# Reshaping a Nanobody Against SecA, Change by Change

The target is the preprotein translocase SecA from Echinimonadaceae, possibly one domain of it.

Target sequence: MKINLCPCGSNLKTKDCCAAIHLSAKLARHPEQLMRARYTAHATKNVAFILASWHPSTRPEDSAAIQQWNDECTWLALNVAQSRKLGSKGLVEFVALYRQGGQLKQHHEVANFKFEKGQWWYVDRTD

Starting nanobody, the first baseline (both chains are numbered sequentially): DVQLVESGGGLVQPGGSLRLSCAASESISGLKILAWYRQGPGEQRELVAVILSNGQIFYADSVKGRFTISRDNAKNMVYLLMSNLRPEDTAVYYCNRSPDSPWGQGTQVTVSS

Predicted structure:
């Protein structure tokens, strides 16, 4: 029987990894963990978590574009190239591989995170 | 700052094989993402094959089952073994670690009878 491992590539069961963070974002103790949870939220079309983990200062006003992108893509893999935590600031560089319209595609991002009000938040991208 | 230099291209008949090489200027053992891209005449550059440091490999549908990506960390090399080549595989082939990194000169593969 195949073990249901987390889509984020941690080799943990989803319930012990990203799904737990979807229920309580405070369980992400490192910005990398939040980034993995946001990837898994895209892969499982959990738009509510994507918005809820977005820092209010940069959060988009509506979810239509996010919903459409999630509907059009099949997510294949996540590779975290680097992750750093410096005090209340975090940086995660990653590549997400996906298929859209039959084509293999790559989303590369250097993502900024901030620790505020007892939890990590996604802020924006630097590239 | 890792430099990646492509080689091994050439003229080959349909159904033939080639092995492309990508030589790195520094150790690749710490590089988490290595990929081959190609750009055909008048086309946009497209992702062909990806190898991740955790061993995962992904191919474009158009080359799956015909191309094999590999890496040799001891030699600082990335390879693309291309088999059963078709005219539509004609392109300049590039290796890179991300689309935002500087591109090399590439290596021309031409499949023609």
């Amino acid at each position: 029987m195949k073990i249901n491992l987390c889509p984020c590539g941690s080799n943990l069961k989803t319930k012990d990894c990203c799904a737990a963070i979807h229920l309580s974002a405070k369980l992400a103790r490192h910005p990398e963990q939040l980034m993995r949870a946001r990837y898994t939220a895209h892969a499982t079309k959990n738009v509510a978590f994507i918005l809820a983990s977005w820092h209010p200062s940069t959060r988009p006003e509506d979810s239509a574009a996010i919903q459409q992108w999630n509907d059009e893509c099949t997510w294949l893999a996540l590779n975290v190239a680097q992750s750093r935590k410096l005090g209340s600031k975090g940086l995660v560089e990653f590549v997400a591989l996906y298929r859209q319209g039959g084509q293999l595609k790559q989303h590369h991002e250097v993502a900024n995170f901030k620790f505020e009000k007892g939890q990590w938040w996604y802020v924006d991208r630097t590239d | 700052d890792v430099q990646l230099v492509e080689s091994g291209g050439g003229l080959v008949q349909p159904g033939g094989s080639l092995r492309l090489s990508c030589a790195a200027s520094e150790s690749i053992s710490g590089l988490k993402i290595l990929a081959w891209y190609r750009q055909g005449p008048g086309e946009q550059r497209e992702l062909v094959a990806v190898i991740l440091s955790n061993g995962q490999i992904f191919y474009a549908d158009s080359v799956k089952g015909r191309f094999t990506i590999s890496r040799d960390n001891a030699k600082n090399m990335v390879y693309l073994l291309m088999s059963n080549l078709r005219p539509e595989d004609t392109a300049v082939y590039y290796c890179n670690r991300s689309p935002d990194s500087p591109w090399g000169q590439g290596t021309q593969v031409t499949v023609s009878s």

Every structure and every binding effect described here is computed, not measured, and may be wrong.

## S53T

Problem: S53 sits in CDR2 of the nanobody and makes no steady contact with the target. The change to threonine keeps the hydroxyl group and adds a methyl. Does that small addition alter predicted binding?

Solution: The predicted effect is neutral, and the baseline stays as it is. T53 makes no steady contact with the target either. A likely reason is that the two side chains are so alike, at a position that does little at the interface, that there is not much to gain or lose.

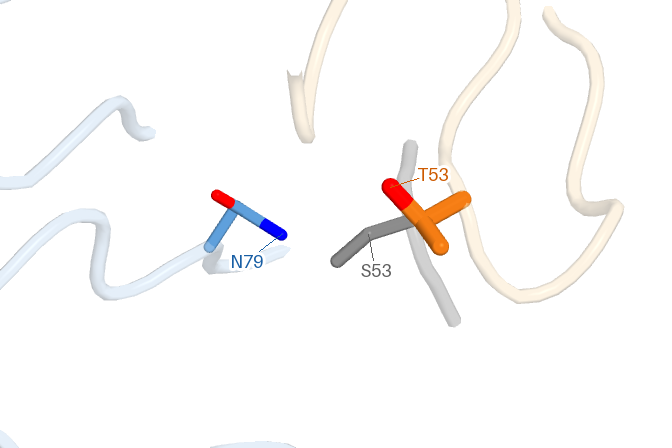
Close-up of S53T, with the old side chain in gray, the new one in orange and the target's N79 in blue. Throughout, dashed lines are the polar contacts of just the one model drawn; some don't hold up in repeat predictions, and the text doesn't count them.

## K32E

Problem: K32, in CDR1, packs against the target's N79. The change to glutamate replaces a positive charge with a negative one on a side chain of roughly similar length. How does this part of the interface respond?

Solution: The predicted effect is negative, and large. The baseline keeps K32. Its packing against N79 can no longer be relied on, because the model does not settle on a trustworthy arrangement for the variant. The reversed charge probably suits these surroundings poorly, though without a dependable pose the contacts cannot show why.

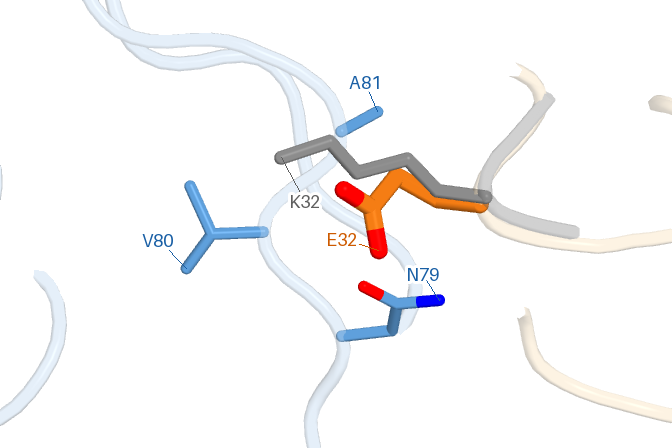
Close-up of K32E, with the variant laid onto the earlier design's pose and the target's N79, V80 and A81 drawn.

## F58W

Problem: F58, in CDR2, lies against a greasy patch of the target made up of L76, A77, L97 and L104. The change to tryptophan keeps an aromatic ring but makes it considerably larger. Does the patch accept the extra size?

Solution: There is a predicted loss, so F58 stays in the baseline. The phenylalanine has well-defined packing across the patch, while the tryptophan variant has no binding arrangement the model is sure of. Tryptophan is just as suited to greasy surroundings, so its bulk is the more likely difficulty.

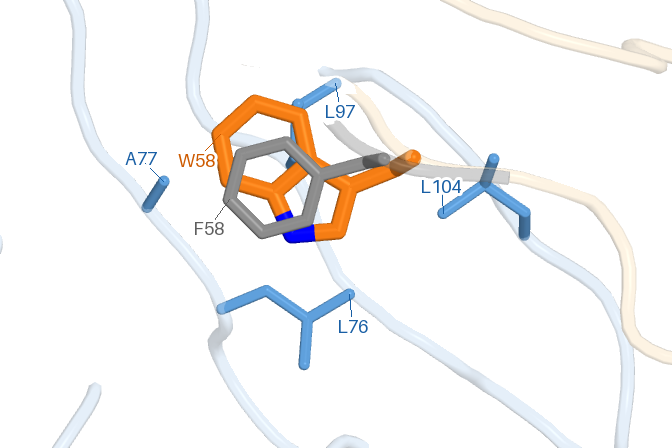
Close-up of F58W, with the target's L76, A77, L97 and L104 drawn.

## Q56W

Problem: Q56 is another CDR2 residue, and it only grazes the target's A77. The change to tryptophan swaps a medium-sized polar side chain for a large aromatic one. What does that do at the edge of the interface?

Solution: The predicted effect is negative, and the baseline keeps Q56. The original contact is slight, so losing it seems unlikely to account for the result by itself. The model is unsure how this variant would sit on the target. One plausible reading is that a bulky ring disturbs the neighboring contacts.

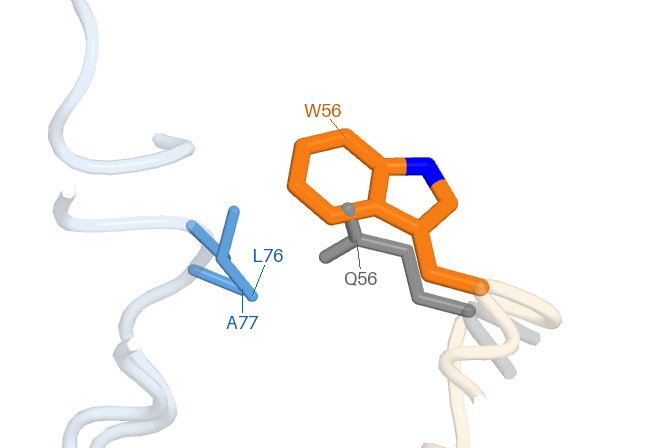
Close-up of Q56W, with the target's L76 and A77 drawn.

## L52M

Problem: L52, also in CDR2, has no lasting contact with the target. The change to methionine keeps the side chain hydrophobic but makes it longer, unbranched and more flexible. Can it do something at the interface that leucine does not?

Solution: There is a predicted gain, and L52M joins the baseline. M52 now packs against the target's A77, a small hydrophobic residue. Elsewhere, I33 in CDR1 gives up its packing on the target's V95, so the change is not free of cost. The longer, flexible side chain probably helps position 52 reach the target.

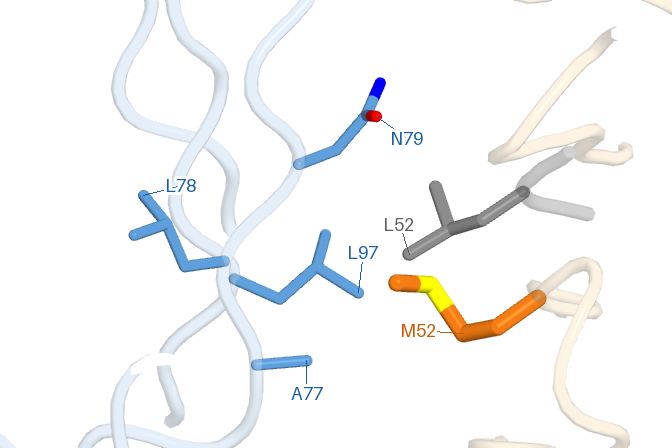
Close-up of L52M, with the target's A77, L78, N79 and L97 drawn.

## V50R

Problem: V50, in CDR2, packs against the target's L97. The change to arginine puts a long, positively charged side chain where a compact greasy one had been. How does the interface cope?

Solution: A large predicted loss follows, and V50 remains in the baseline. The valine's contact with L97 joins two hydrophobic side chains. With arginine, the model cannot place the nanobody on the target with any assurance. A long charged group is probably a poor match for a spot lined by leucine.

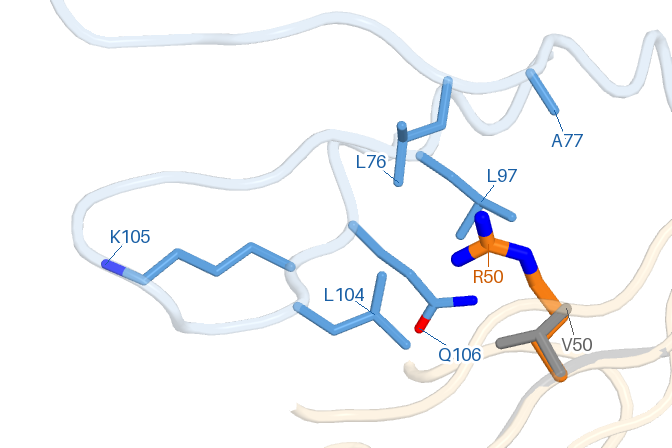
Close-up of V50R, with the variant laid onto the earlier design's pose and the target's L76, A77, L97, L104, K105 and Q106 drawn.

## F58L

Problem: In the current baseline, F58 packs on the target's L76, L97 and L104. The change to leucine keeps the position greasy but removes the aromatic ring. Is a smaller hydrophobic side chain enough?

Solution: The predicted effect is negative, and the baseline is unchanged. L58 still packs on L76 and L97 but no longer on L104. The surroundings shift too: M52 picks up N79 and D61 packs on R99, while L47 loses its packing on Q106 and D61 its contact with G102. Leucine's smaller side chain probably covers less of the patch, and the new contacts nearby do not make up for it.

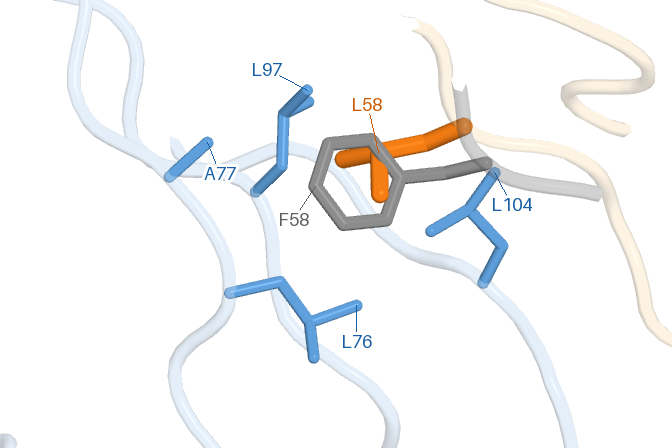
Close-up of F58L, with the target's L76, A77, L97 and L104 drawn.

## F58M

Problem: The same phenylalanine, F58, can also be changed to methionine, which is hydrophobic, long and flexible but has no ring. Does a flexible chain fill the place of a flat aromatic one against L76, L97 and L104?

Solution: Here the predicted loss is large, and F58 stays. The model offers no dependable pose for the variant, so it is unclear which of the phenylalanine's contacts would survive. Methionine is hydrophobic as well, which suggests that grease alone is not enough here and that the rigid ring matters.

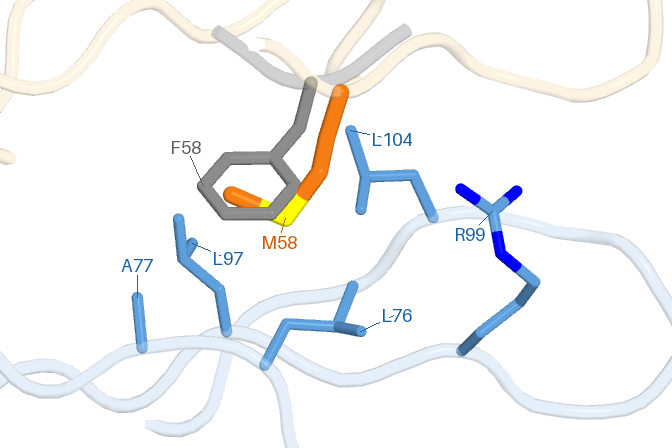
Close-up of F58M, with the target's L76, A77, L97, R99 and L104 drawn.

## F58V

Problem: Valine is the smallest replacement for F58 in this set. The change F58V leaves a short, branched hydrophobic side chain facing the same leucines. How much of the contact remains?

Solution: The variant shows a predicted loss, and the baseline still carries F58. V58 holds on to L104 but drops L76 and L97, and D61 loses its packing on G102. The short side chain is probably too small to span the patch.

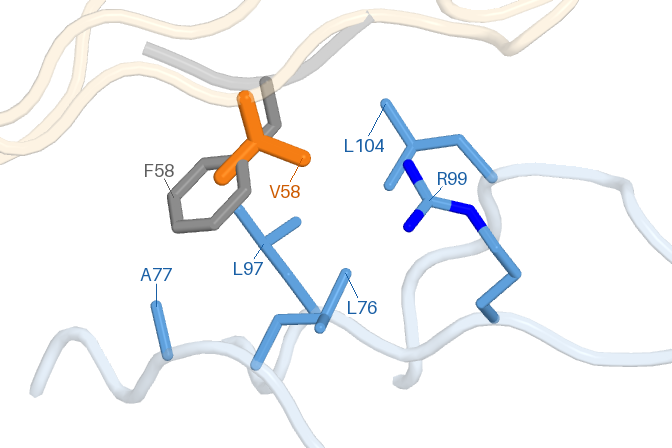
Close-up of F58V, with the target's L76, A77, L97, R99 and L104 drawn.

## S98H

Problem: S98 lies in CDR3, where it just brushes the target's V95. The change to histidine replaces a tiny polar side chain with a larger aromatic ring that can also form hydrogen bonds. What does the ring do here?

Solution: The predicted effect is positive, and S98H enters the baseline alongside L52M. H98 packs on both V95 and H108 of the target. In CDR1, I33 regains the packing on V95 that it lost when M52 came in. The likely benefit is size and aromatic surface at a position that previously offered very little.

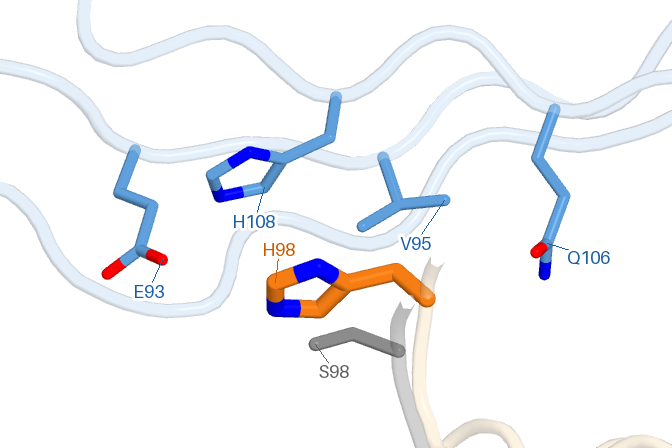
Close-up of S98H, with the target's E93, V95, Q106 and H108 drawn.

## V50L

Problem: V50 still packs on the target's L97. The change to leucine stays hydrophobic and uncharged but makes the side chain slightly larger. Does this gentler substitution fit at position 50?

Solution: It brings a large predicted loss, and valine stays in the baseline. The contacts alone do not explain this: L50 keeps its packing on L97 and even adds Q106. Perhaps there is little spare room here, which would also fit the result for the much larger arginine.

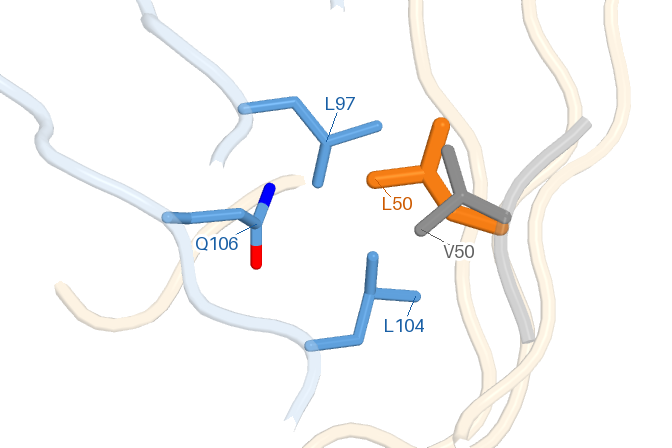
Close-up of V50L, with the target's L97, L104 and Q106 drawn.

## Y59F

Problem: Y59, at the end of CDR2, forms a hydrogen bond to the target's R99 through its backbone. The change to phenylalanine removes the side chain's hydroxyl group and keeps the ring. Is the hydroxyl important?

Solution: The predicted effect is close to nil, and the baseline keeps Y59. F59 makes the same backbone hydrogen bond to R99. Since that bond does not involve the side chain, losing the hydroxyl probably costs little.

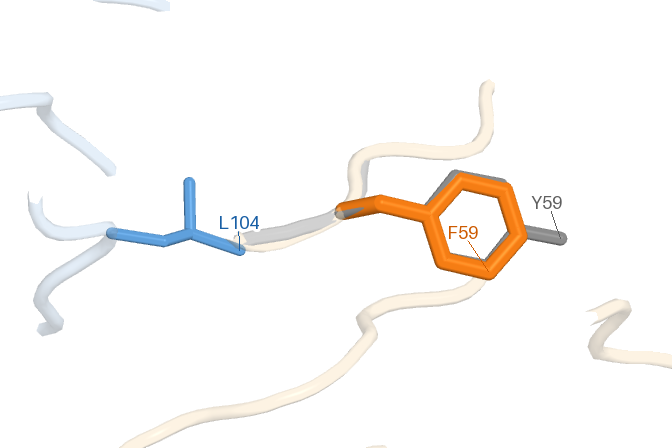
Close-up of Y59F, with the target's L104 drawn.

## K32G

Problem: In the current baseline, K32 still packs on the target's N79. The change to glycine removes the whole side chain, charge included. Does CDR1 need anything at this position?

Solution: There is a predicted gain, and K32G joins L52M and S98H in the baseline. G32 merely skims N79, so the improvement does not come from a stronger contact at position 32. Meanwhile, H98 gains a hydrogen bond to the target's H108. The lysine's packing was probably worth little, and losing a bulky charged chain may let the loop settle better.

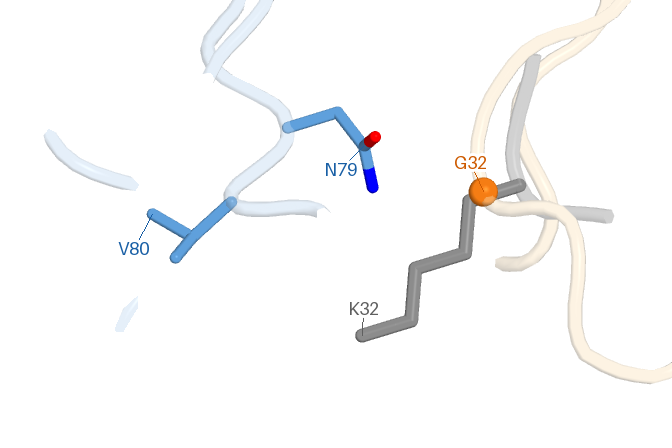
Close-up of K32G, with the target's N79 and V80 drawn.

## Y59R

Problem: Y59 contacts the target's R99 through its backbone. The change to arginine trades an aromatic ring for a long, positively charged chain. Does a charge matter here, with a target arginine close by?

Solution: Predicted binding hardly moves, and Y59 stays. The backbone hydrogen bond to R99 is intact. The new side chain adds no listed contact, so it probably points away from anything that would reward or punish its charge.

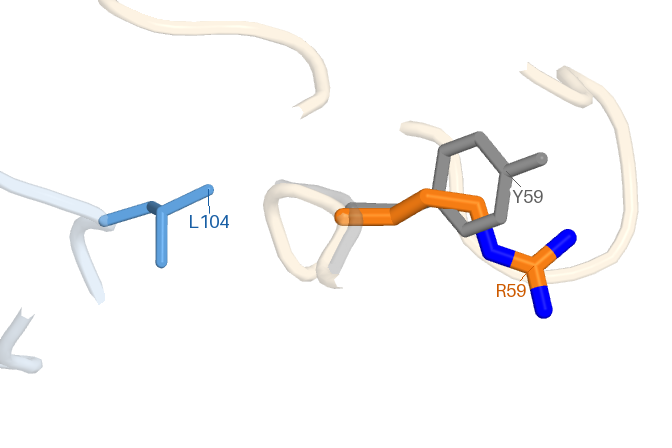
Close-up of Y59R, with the target's L104 drawn.

## Y59K

Problem: Lysine is also long and positively charged, but it ends in a simpler amine group. What does the change Y59K do to the contact with the target's R99?

Solution: Again the predicted effect is neutral, with no update to the baseline. K59 keeps the backbone hydrogen bond. Phenylalanine, arginine and lysine all give the same picture, which suggests that the side chain at position 59 has little influence.

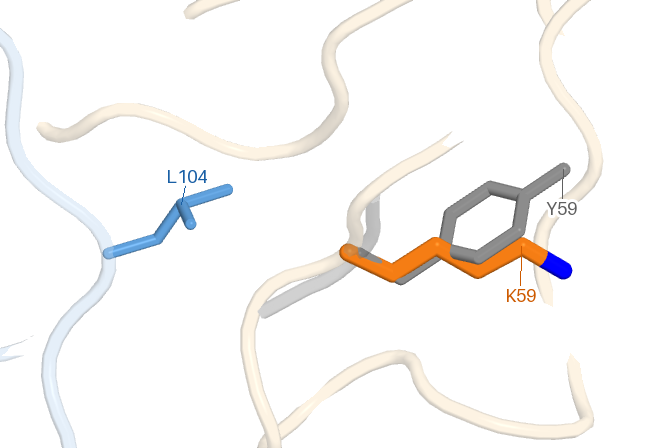
Close-up of Y59K, with the target's L104 drawn.

## I33L

Problem: I33, in CDR1, packs on the target's N79 and V95. The change to leucine keeps the same number of carbon atoms and moves the branch point. Does the altered shape matter?

Solution: The variant comes out level with the baseline, which keeps I33. L33 retains both contacts and adds packing on L97, yet the extra contact brings no predicted benefit. The two side chains are probably similar enough in size and greasiness to stand in for each other.

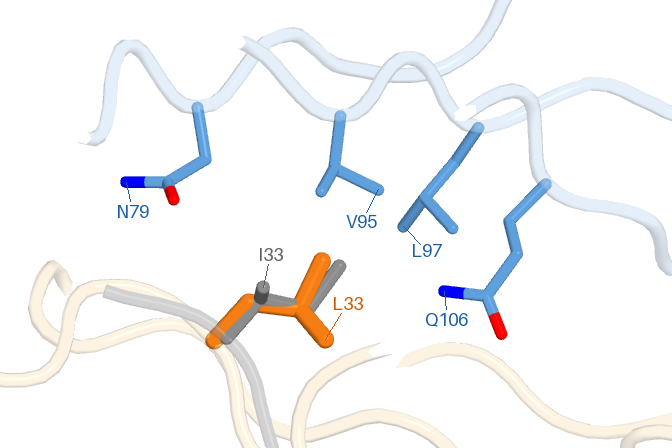
Close-up of I33L, with the target's N79, V95, L97 and Q106 drawn.

## P99F

Problem: P99, in CDR3, packs on the target's Q106. The change to phenylalanine replaces a compact ring with a large aromatic one and restores the backbone NH that proline lacks. What follows at Q106?

Solution: No clear predicted change results, and P99 stays. F99 keeps its packing on Q106 and adds a backbone hydrogen bond to it, but L47, in the framework, loses its own packing on the same residue. The gain and the loss may roughly cancel.

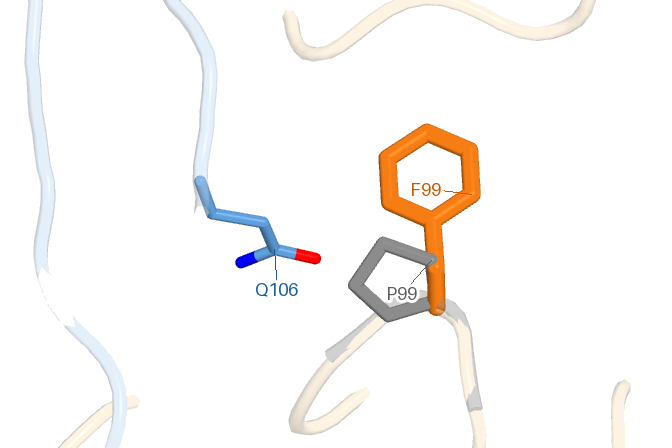
Close-up of P99F, with the target's Q106 drawn.

## The final design

The overall best is the baseline carrying L52M/S98H/K32G. Compared with the starting nanobody, it shows a large predicted gain, and the model is confident of its pose.

DVQLVESGGGLVQPGGSLRLSCAASESISGLGILAWYRQGPGEQRELVAVIMSNGQIFYADSVKGRFTISRDNAKNMVYLLMSNLRPEDTAVYYCNRHPDSPWGQGTQVTVSS

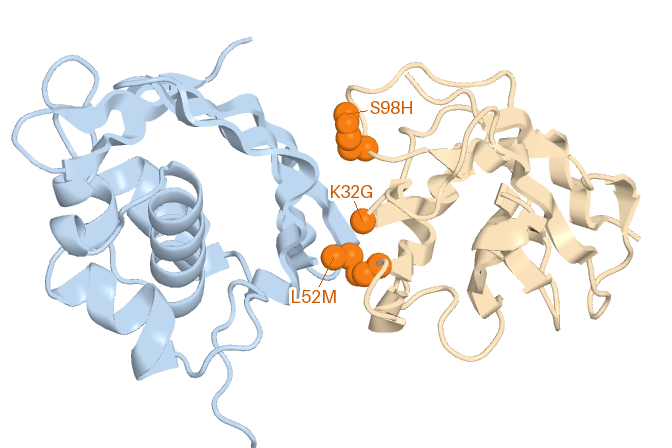
The whole final complex, with the target in pale blue, the nanobody in pale orange and the side chains that differ from the start as orange spheres.

## What this target wants from a binder

The predictions favor a greasy center with carefully chosen sizes. Position 58 wants phenylalanine, set against the target's L76, A77, L97 and L104. Leucine, methionine and valine all lose there, and so does the larger tryptophan. Position 50 wants a compact hydrophobic side chain against L97: both arginine and leucine are strongly disfavored.

Around that center, methionine at 52 is favored for reaching A77, and histidine at 98 for its contacts with V95 and H108. At position 32, glycine is preferred to lysine, and glutamate is best avoided, although the two changes were tried in different baselines. A tryptophan at 56 is also disfavored.

Other positions are more forgiving. Position 59 contributes through its backbone and tolerates varied side chains. Isoleucine and leucine do equally well at 33, as do proline and phenylalanine at 99.

Some modelled contacts were never put to the test: the salt bridge from D61 to R99, the hydrogen bonds from Y37 to Q106 and D100 to H108, and the packing of L47 on L104, K105 and Q106. Keeping them is sensible, but how much each one matters remains open.